Researcher: The target is a bacterial DUF488 domain-containing protein: MSREARIRVARIYDDVEPDDGQRVLVDRIWPRGIRKDDPRVGIWCKGVAPSTELRQWYHHQPERFDEFAARYEAELSGSAALAELHTLAQGGVVTLVTATREVAGSHVAVLANLLKAR

The starting nanobody, numbered sequentially, is: QVQLVESGGGVVQPGRSLRLSCAASGFISSIVQMGWYRQAPGKQRELVASINIKNGSTNYADSVKGRFTISRDNSKNTMYLQMNSLKPEDTAVYYCATFANLDDNLYLYWGQGTQVTVSS

A model of the two together, with the target as the first chain:
Amino acid sequence: MSREARIRVARIYDDVEPDDGQRVLVDRIWPRGIRKDDPRVGIWCKGVAPSTELRQWYHHQPERFDEFAARYEAELSGSAALAELHTLAQGGVVTLVTATREVAGSHVAVLANLLKAR
Amino acid sequence: QVQLVESGGGVVQPGRSLRLSCAASGFISSIVQMGWYRQAPGKQRELVASINIKNGSTNYADSVKGRFTISRDNSKNTMYLQMNSLKPEDTAVYYCATFANLDDNLYLYWGQGTQVTVSS
């Protein structure tokens, strides 16, 4: 019997938690002030990040979040990167990491819900 | 690219043991996690066990905890699955899988699978 994947979310600038499992940076743009070898990054999987066009359109405007989520989910439809990330999460806890200040209004919230619903 | 070669499957009686092996080659320095998955007829592929290459932490499906042990040989980049106290419900094709972090992306590689059959 398979168990539902355990998905956590974190900001790259916060401390690593013992229960984070595999950390995966899911931003398209490398975080400001983070060295290439910073242990907080883990794996960089920019393939699941929103397109540049969508990210720029959203521009962190909370009133646009529902439309952002729908468009981001459409971008992820059939995504090999998402499928691979989902398979990784079957192997243990995965922490989705982002530089975005407001995690609840970001692509990470959408991505976490997609991974948990599986 | 990463290539995976599995071995060790077979037909055994309930209560017996088998040891599966998975040898990885190619861009092996990029591997970040390895695992065993299985697929029984008519069922979806499911996780059996995984191991994180960096810190050695392991995870197991509840159905195999206490019976199966995943391990690796650091010098040969080979992963093992020790399967003790085998049950008929363990019958499946077992697949080795690896995740590699290449070119700022995640890639998943699969072996061809090895059959494990547990029957009296």
């Amino acid at each position: 019997m398979s168990r539902e994947a355990r998905i956590r979310v974190a900001r790259i600038y916060d401390d690593v938690e013992p229960d984070d499992g595999q950390r995966v940076l899911v931003d398209r743009i490398w975080p400001r002030g983070i060295r290439k070898d910073d242990p907080r990054v883990g794996i960089w999987c920019k393939g699941v990040a929103p397109s540049t066009e969508l990210r720029q359109w959203y521009h962190h405007q909370p009133e646009r979040f529902d439309e952002f989520a729908a468009r981001y989910e459409a971008e992820l439809s059939g995504s090999a990167a998402l499928a691979e990330l989902h398979t990784l999460a079957q192997g243990g806890v995965v922490t989705l990491v982002t530089a975005t200040r407001e995690v609840a209004g970001s692509h990470v919230a959408v991505l976490a819900n997609l991974l948990k619903a599986r | 690219q990463v290539q995976l070669v599995e071995s060790g499957g077979g037909v055994v009686q309930p209560g017996r043991s088998l040891r599966l092996s998975c040898a990885a080659s190619g861009f092996i320095s990029s591997i970040v996690q390895m695992g065993w998955y299985r697929q029984a007829p008519g069922k979806q592929r499911e996780l059996v066990a995984s191991i994180n290459i960096k810190n050695g932490s392991t995870n197991y499906a509840d159905s195999v905890k206490g019976r199966f042990t995943i391990s690796r040989d650091n010098s040969k980049n080979t992963m093992y699955l020790q399967m003790n106290s085998l049950k008929p419900e363990d019958t499946a094709v077992y697949y080795c899988a690896t995740f590699a972090n290449l070119d700022d992306n995640l890639y998943l590689y699969w072996g061809q699978g090895t059959q494990v059959t547990v029957s009296s």

Modeller: All structures and effects on binding here are computed predictions, presumably reasonable guesses, but not measurements.

Researcher: Which direction does affinity move with the binder changes D to S at position 104 and L to I at position 106?

Modeller: Downward, by prediction. In the binder's CDR3 loop, D104 lies against target W44 and K46, while L106 meets target I43, C45 and E84. The variant has no reliable pose, and the two effects cannot be separated.

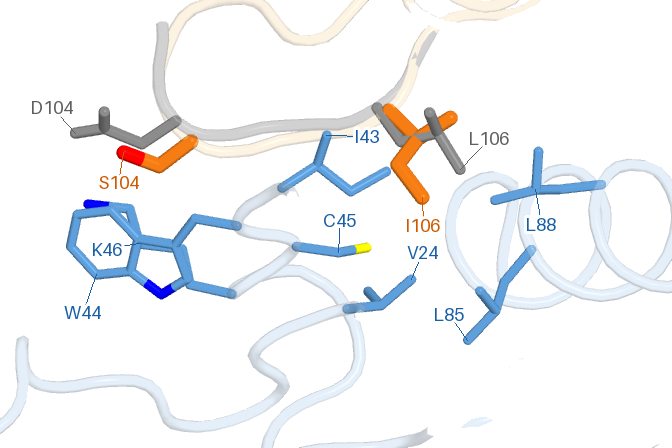
D to S at 104 and L to I at 106, with old side chains gray, new ones orange, and target residues including I43, W44 and K46 blue. Only one of the repeated predictions is pictured each time, with dashes for its possible hydrogen bonds; the text follows the consensus of the predictions, so the two can differ.

Researcher: Should I expect F to G at position 99 to leave binding intact, or change it?

Modeller: Expect a large change for the worse. F99 in CDR3 rests on T87 and L88 of a target helix. Glycine has no side chain to cover that patch, which may explain why the binder can no longer be placed confidently.

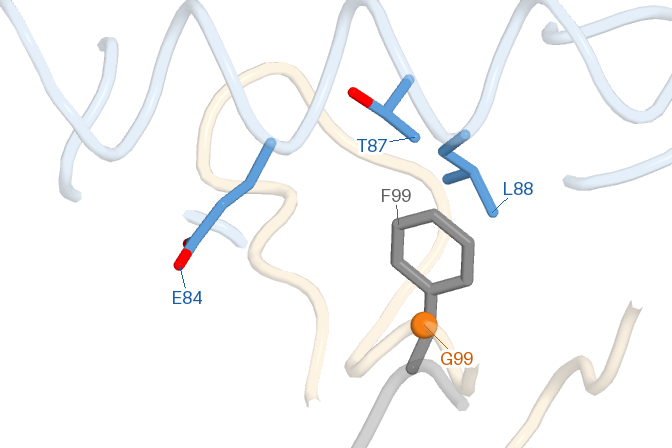
F to G at 99, beside target E84, T87 and L88.

Researcher: How would D to N at position 104 change engagement with the target?

Modeller: It weakens predicted engagement. D104 hydrogen-bonds to target K46 backbone to backbone, which asparagine could also do. The new pose is uncertain, but since the two residues are similar in size, I infer that negative charge beside the lysine helps.

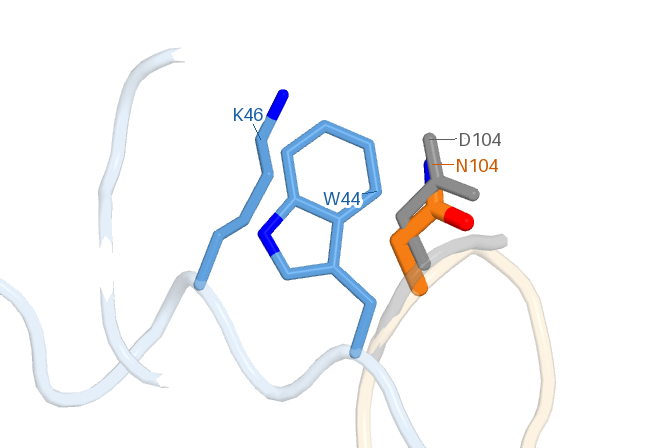
D to N at 104, with target W44 and K46.

Researcher: Quick question: do N to G at position 101 and L to Y at position 106 improve binding?

Modeller: No, predicted binding is far worse, with no dependable pose. Binder N101 touches target I43 and hydrogen-bonds to the W44 backbone. Glycine may loosen the loop, or tyrosine may crowd the space that L106 fills.

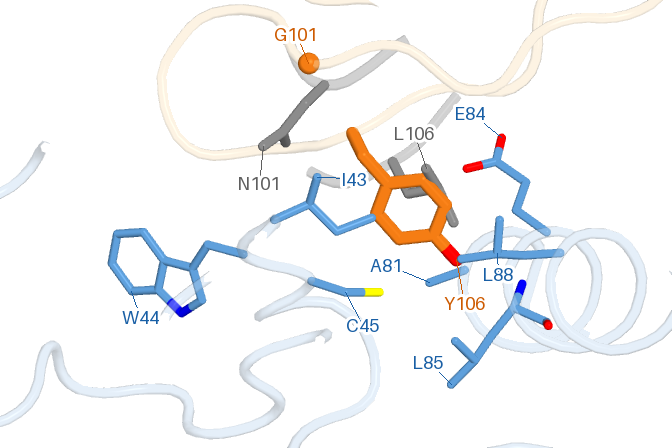
N to G at 101 and L to Y at 106, near target I43, W44, C45 and E84.

Researcher: Does the variant with N to L at position 101 and L to R at position 108 enhance binding?

Modeller: No, it sharply reduces predicted binding and leaves the pose unresolved. Leucine at 101 lacks asparagine's polar amide, while arginine puts a long, charged side chain where binder L108 fits against target E84 and T87. Either could be responsible.

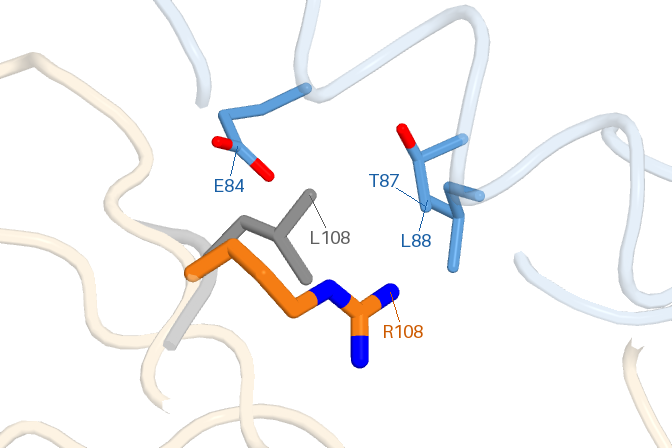
L to R at 108, beside target E84, T87 and L88.

Researcher: Which way does affinity move with S to Y at position 50?

Modeller: Steeply downward, in the prediction. S50 in CDR2 hydrogen-bonds to the backbone of target G91. No trustworthy pose emerges with tyrosine, whose ring is probably too large for such a close approach.

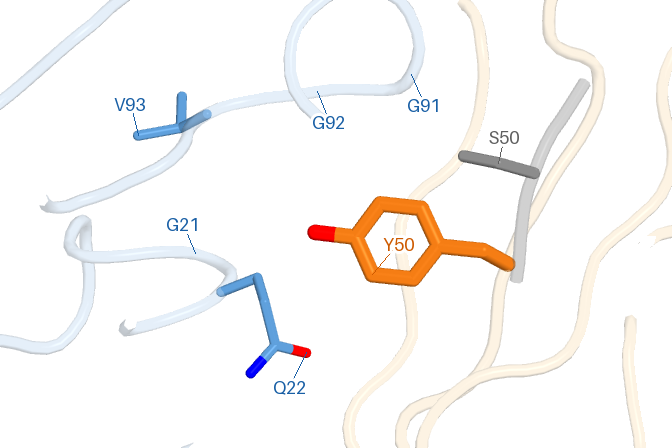
S to Y at 50, with target Q22, G91 and G92.

Researcher: Should V to Y at position 32 with F to L at position 99 leave binding intact, or change it?

Modeller: Change it, much for the worse, as modelled. V32 in CDR1 touches target I43, where tyrosine may be too bulky, and leucine may cover target T87 and L88 less well. Without a credible pose, both remain guesses. The starting design stays the parent sequence.

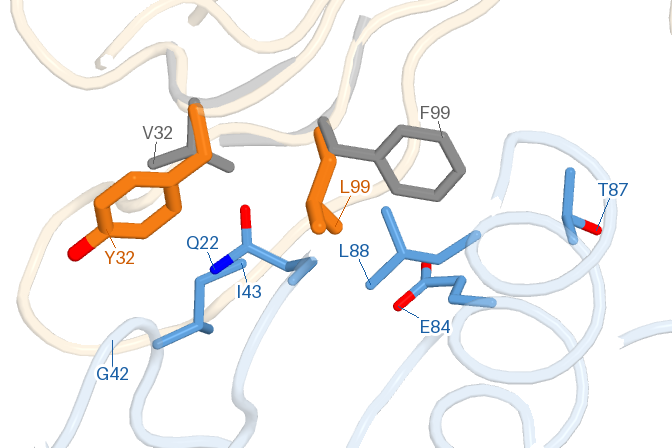
V to Y at 32 and F to L at 99, near target I43, T87 and L88.

Researcher: How would L to V at position 108 change engagement?

Modeller: It strengthens predicted engagement, and this becomes the parent sequence. Valine still touches target E84, though it gives up the T87 contact and the hydrogen bond from its own backbone to E84. Binder L106 now reaches target L85, so the shorter side chain may let the loop settle differently.

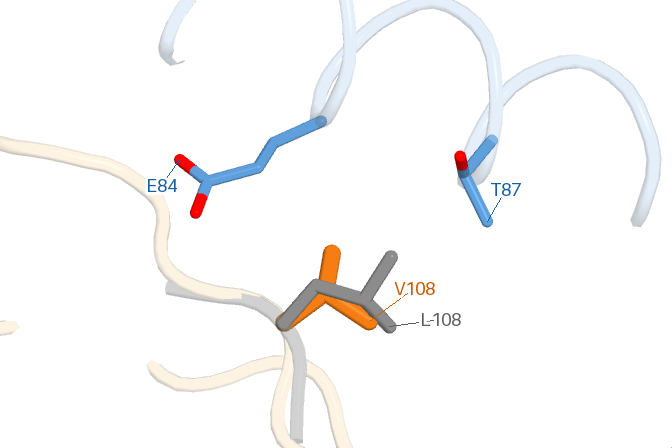
L to V at 108, beside target E84 and T87.

Researcher: Does N to L at position 59 make this new parent sequence bind better?

Modeller: No, it is predicted to bind worse. N59 in CDR2 hydrogen-bonds to the backbone of target G91. Leucine's side chain cannot, and leans on target G21 instead, apparently a poor trade.

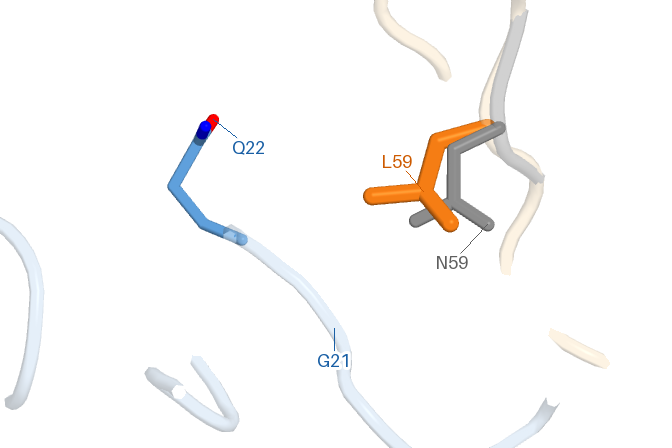
N to L at 59, with target G21 and Q22.

Researcher: Does D to V at position 104 enhance binding?

Modeller: No, it greatly reduces expected binding. In the parent sequence, D104 has a salt bridge to target K46 alongside its packing and backbone bond. Valine gives no convincing pose. It lacks the charge, as serine and asparagine do, and its branching may also strain the loop.

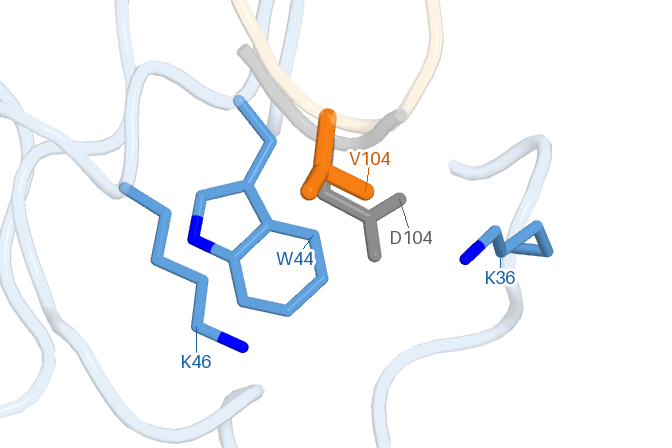
D to V at 104, near target K36, W44 and K46.

Researcher: Which direction does affinity take with N to I at position 101?

Modeller: Far downward, as computed. Isoleucine keeps contact with target I43 but loses the hydrogen bond to the W44 backbone. Binder N105 also loses its backbone bond with W44, and binder L106 leaves I43, suggesting that asparagine helps organize the loop.

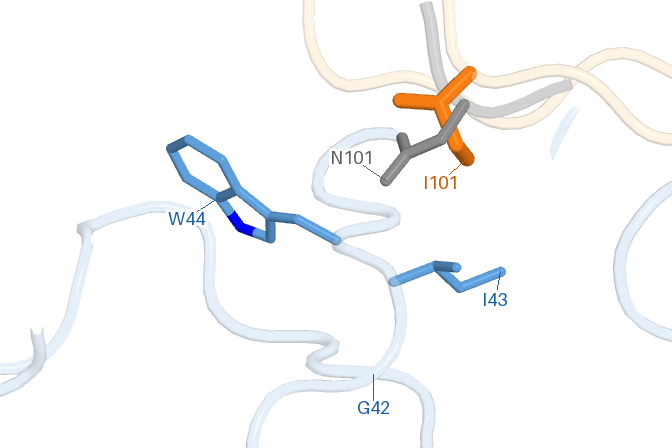
N to I at 101, beside target G42, I43 and W44.

Researcher: Should I expect Y to K at position 107 to leave binding intact, or change it?

Modeller: Expect a change for the better, so K107 joins the parent sequence. Both residues only graze target E84. Binder N105 gains a hydrogen bond to the target K46 backbone, while binder D104 loses its salt bridge. Lysine might attract E84, but the contacts do not clearly explain the gain.

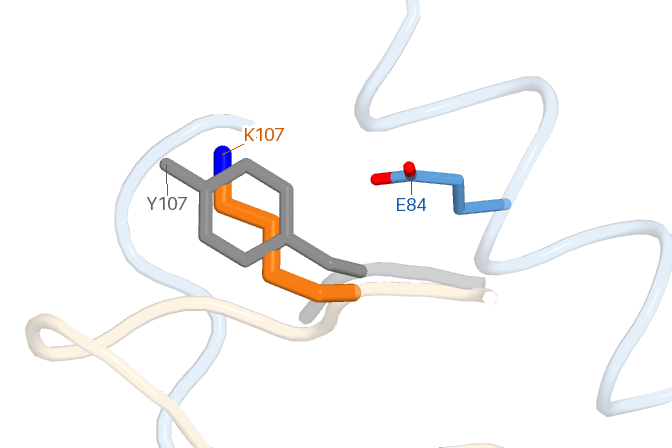
Y to K at 107, near target E84.

Researcher: How would N to D at position 59 with F to M at position 99 change engagement?

Modeller: They weaken predicted engagement greatly. D59 trades contact with target G91, hydrogen bond included, for a salt bridge with target R6. M99 still covers target T87 and L88, but binder N101 loses its bond to target W44. Leaving G91 may be costly, though this round isolates neither change.

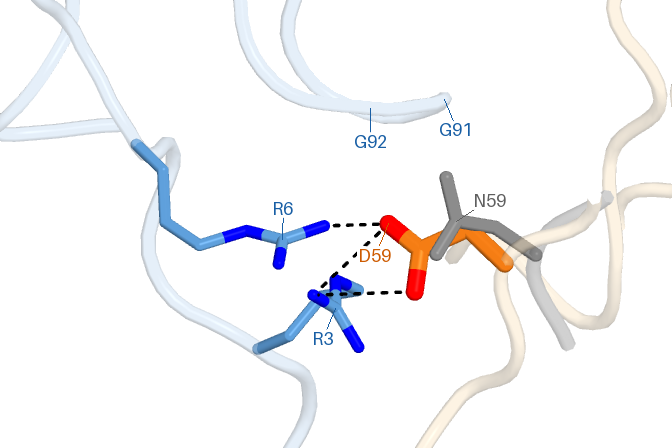
N to D at 59, with target R3, R6, G91 and G92.

Researcher: Quick question: does Q to Y at position 33 improve binding?

Modeller: No, modelled binding is worse. Tyrosine keeps this CDR1 position against target L88, and adds packing on G91 and a hydrogen bond to its backbone. Binder S50 loses its own packing on G91, so the ring may be displacing a neighbour. The returning D104 salt bridge does not appear to compensate.

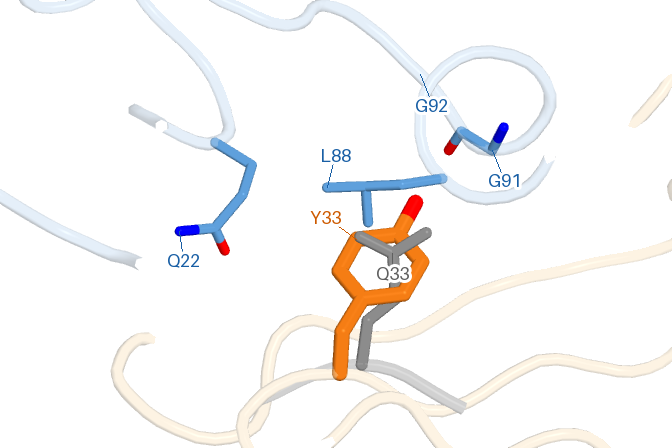
Q to Y at 33, beside target Q22, L88 and G91.

Researcher: Does V to L at position 108 enhance binding?

Modeller: No, predicted binding is about the same, and valine stays. Leucine adds contact with target T87 but lacks the backbone hydrogen bond to E84 that V108 now makes. Valine's earlier advantage may depend on its surroundings, which now include K107.

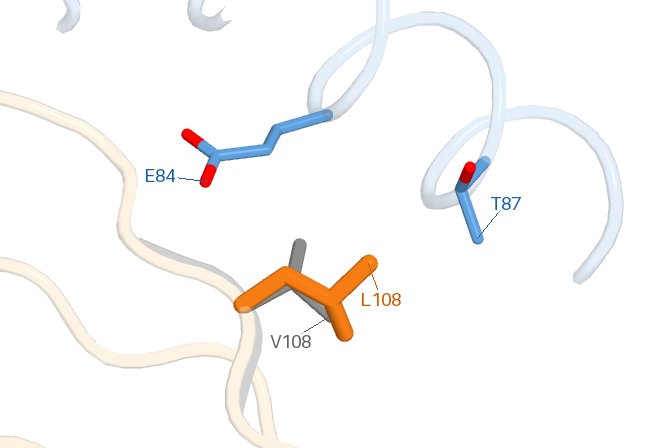
V to L at 108, with target E84 and T87.

Researcher: Which direction does affinity move with N to R at position 52 and F to M at position 99?

Modeller: Upward, by prediction, and both enter the parent sequence. N52 in CDR2 hydrogen-bonds to target Q22, whereas the longer arginine lies against target G92 and bonds to the backbones of G92 and V93. M99 retains target T87 and L88.

Binder Q33 and N59 gain hydrogen bonds to the target backbone at L88 and Q90 respectively, while binder N101 and N105 lose theirs at W44 and K46. Arginine plausibly suits exposed backbone carbonyls, but the credit belongs to the pair.

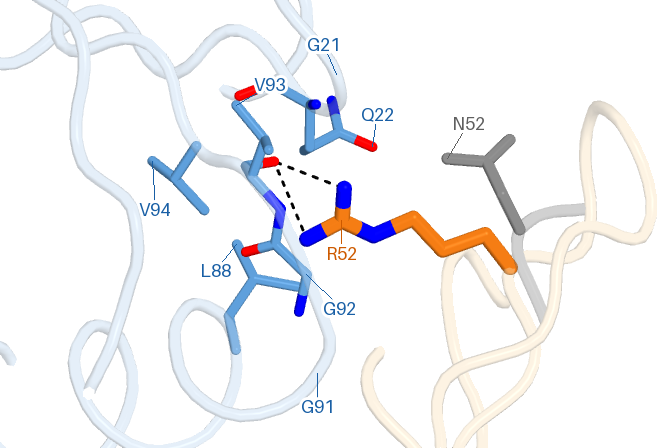
N to R at 52, near target Q22, G92 and V93.

Researcher: Should Q to R at position 33 with M to F at position 99 leave binding intact, or change it?

Modeller: Change it, and the prediction is far worse. Q33 touches target L88 and bonds to its backbone, but arginine bonds to target Q22 instead. The pose shifts, and binder R52 loses hold of target G92. F99 still meets target T87 and L88, so I suspect position 33, though it is not isolated.

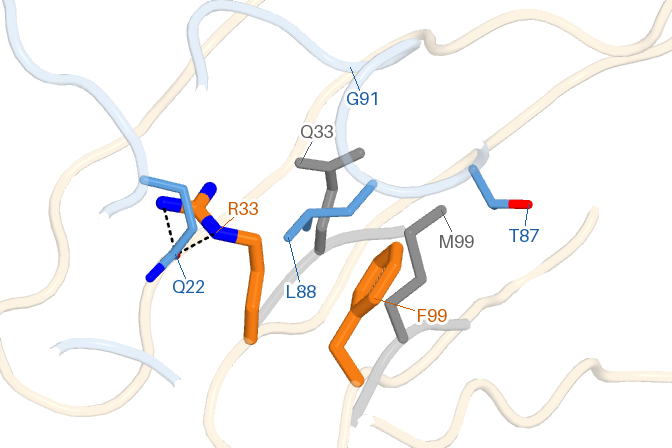
Q to R at 33 and M to F at 99, with target Q22, T87, L88 and G91.

Researcher: Which design comes out best?

Modeller: The one with N to R at position 52, F to M at position 99, Y to K at position 107 and L to V at position 108. It is predicted to bind far better than the start, with moderate confidence in its interface.

Its sequence is: QVQLVESGGGVVQPGRSLRLSCAASGFISSIVQMGWYRQAPGKQRELVASIRIKNGSTNYADSVKGRFTISRDNSKNTMYLQMNSLKPEDTAVYYCATMANLDDNLKVYWGQGTQVTVSS

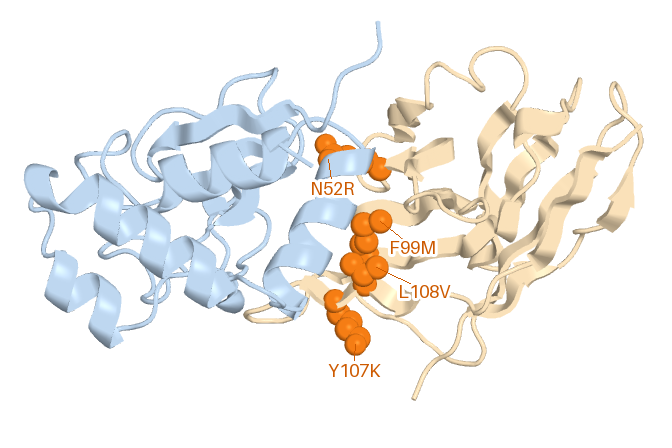
The final complex, with the target pale blue, the binder pale orange and the changed side chains as orange spheres.

Researcher: What does this target want from a binder?

Modeller: The predictions favor hydrophobic side chains against target I43 and the helix bearing E84, T87 and L88. On the binder, that means V32, L106, methionine or phenylalanine at 99, and valine or leucine at 108. Along target W44 and K46, they favor a small amide at binder position 101 and an acid at 104. Lysine is preferred to tyrosine at peripheral position 107.

The target backbone from L88 to V93 appears to want hydrogen-bond donors: binder Q33, a small S50, N59, and R52, whose benefit is seen only alongside M99.

The predictions argue against glycine at 99, tyrosine at 33 or 50, removing the charge at 104, and aliphatic replacements at 59, 101 or 104. They also caution against counting a new hydrogen bond or salt bridge as a gain before checking what it displaces.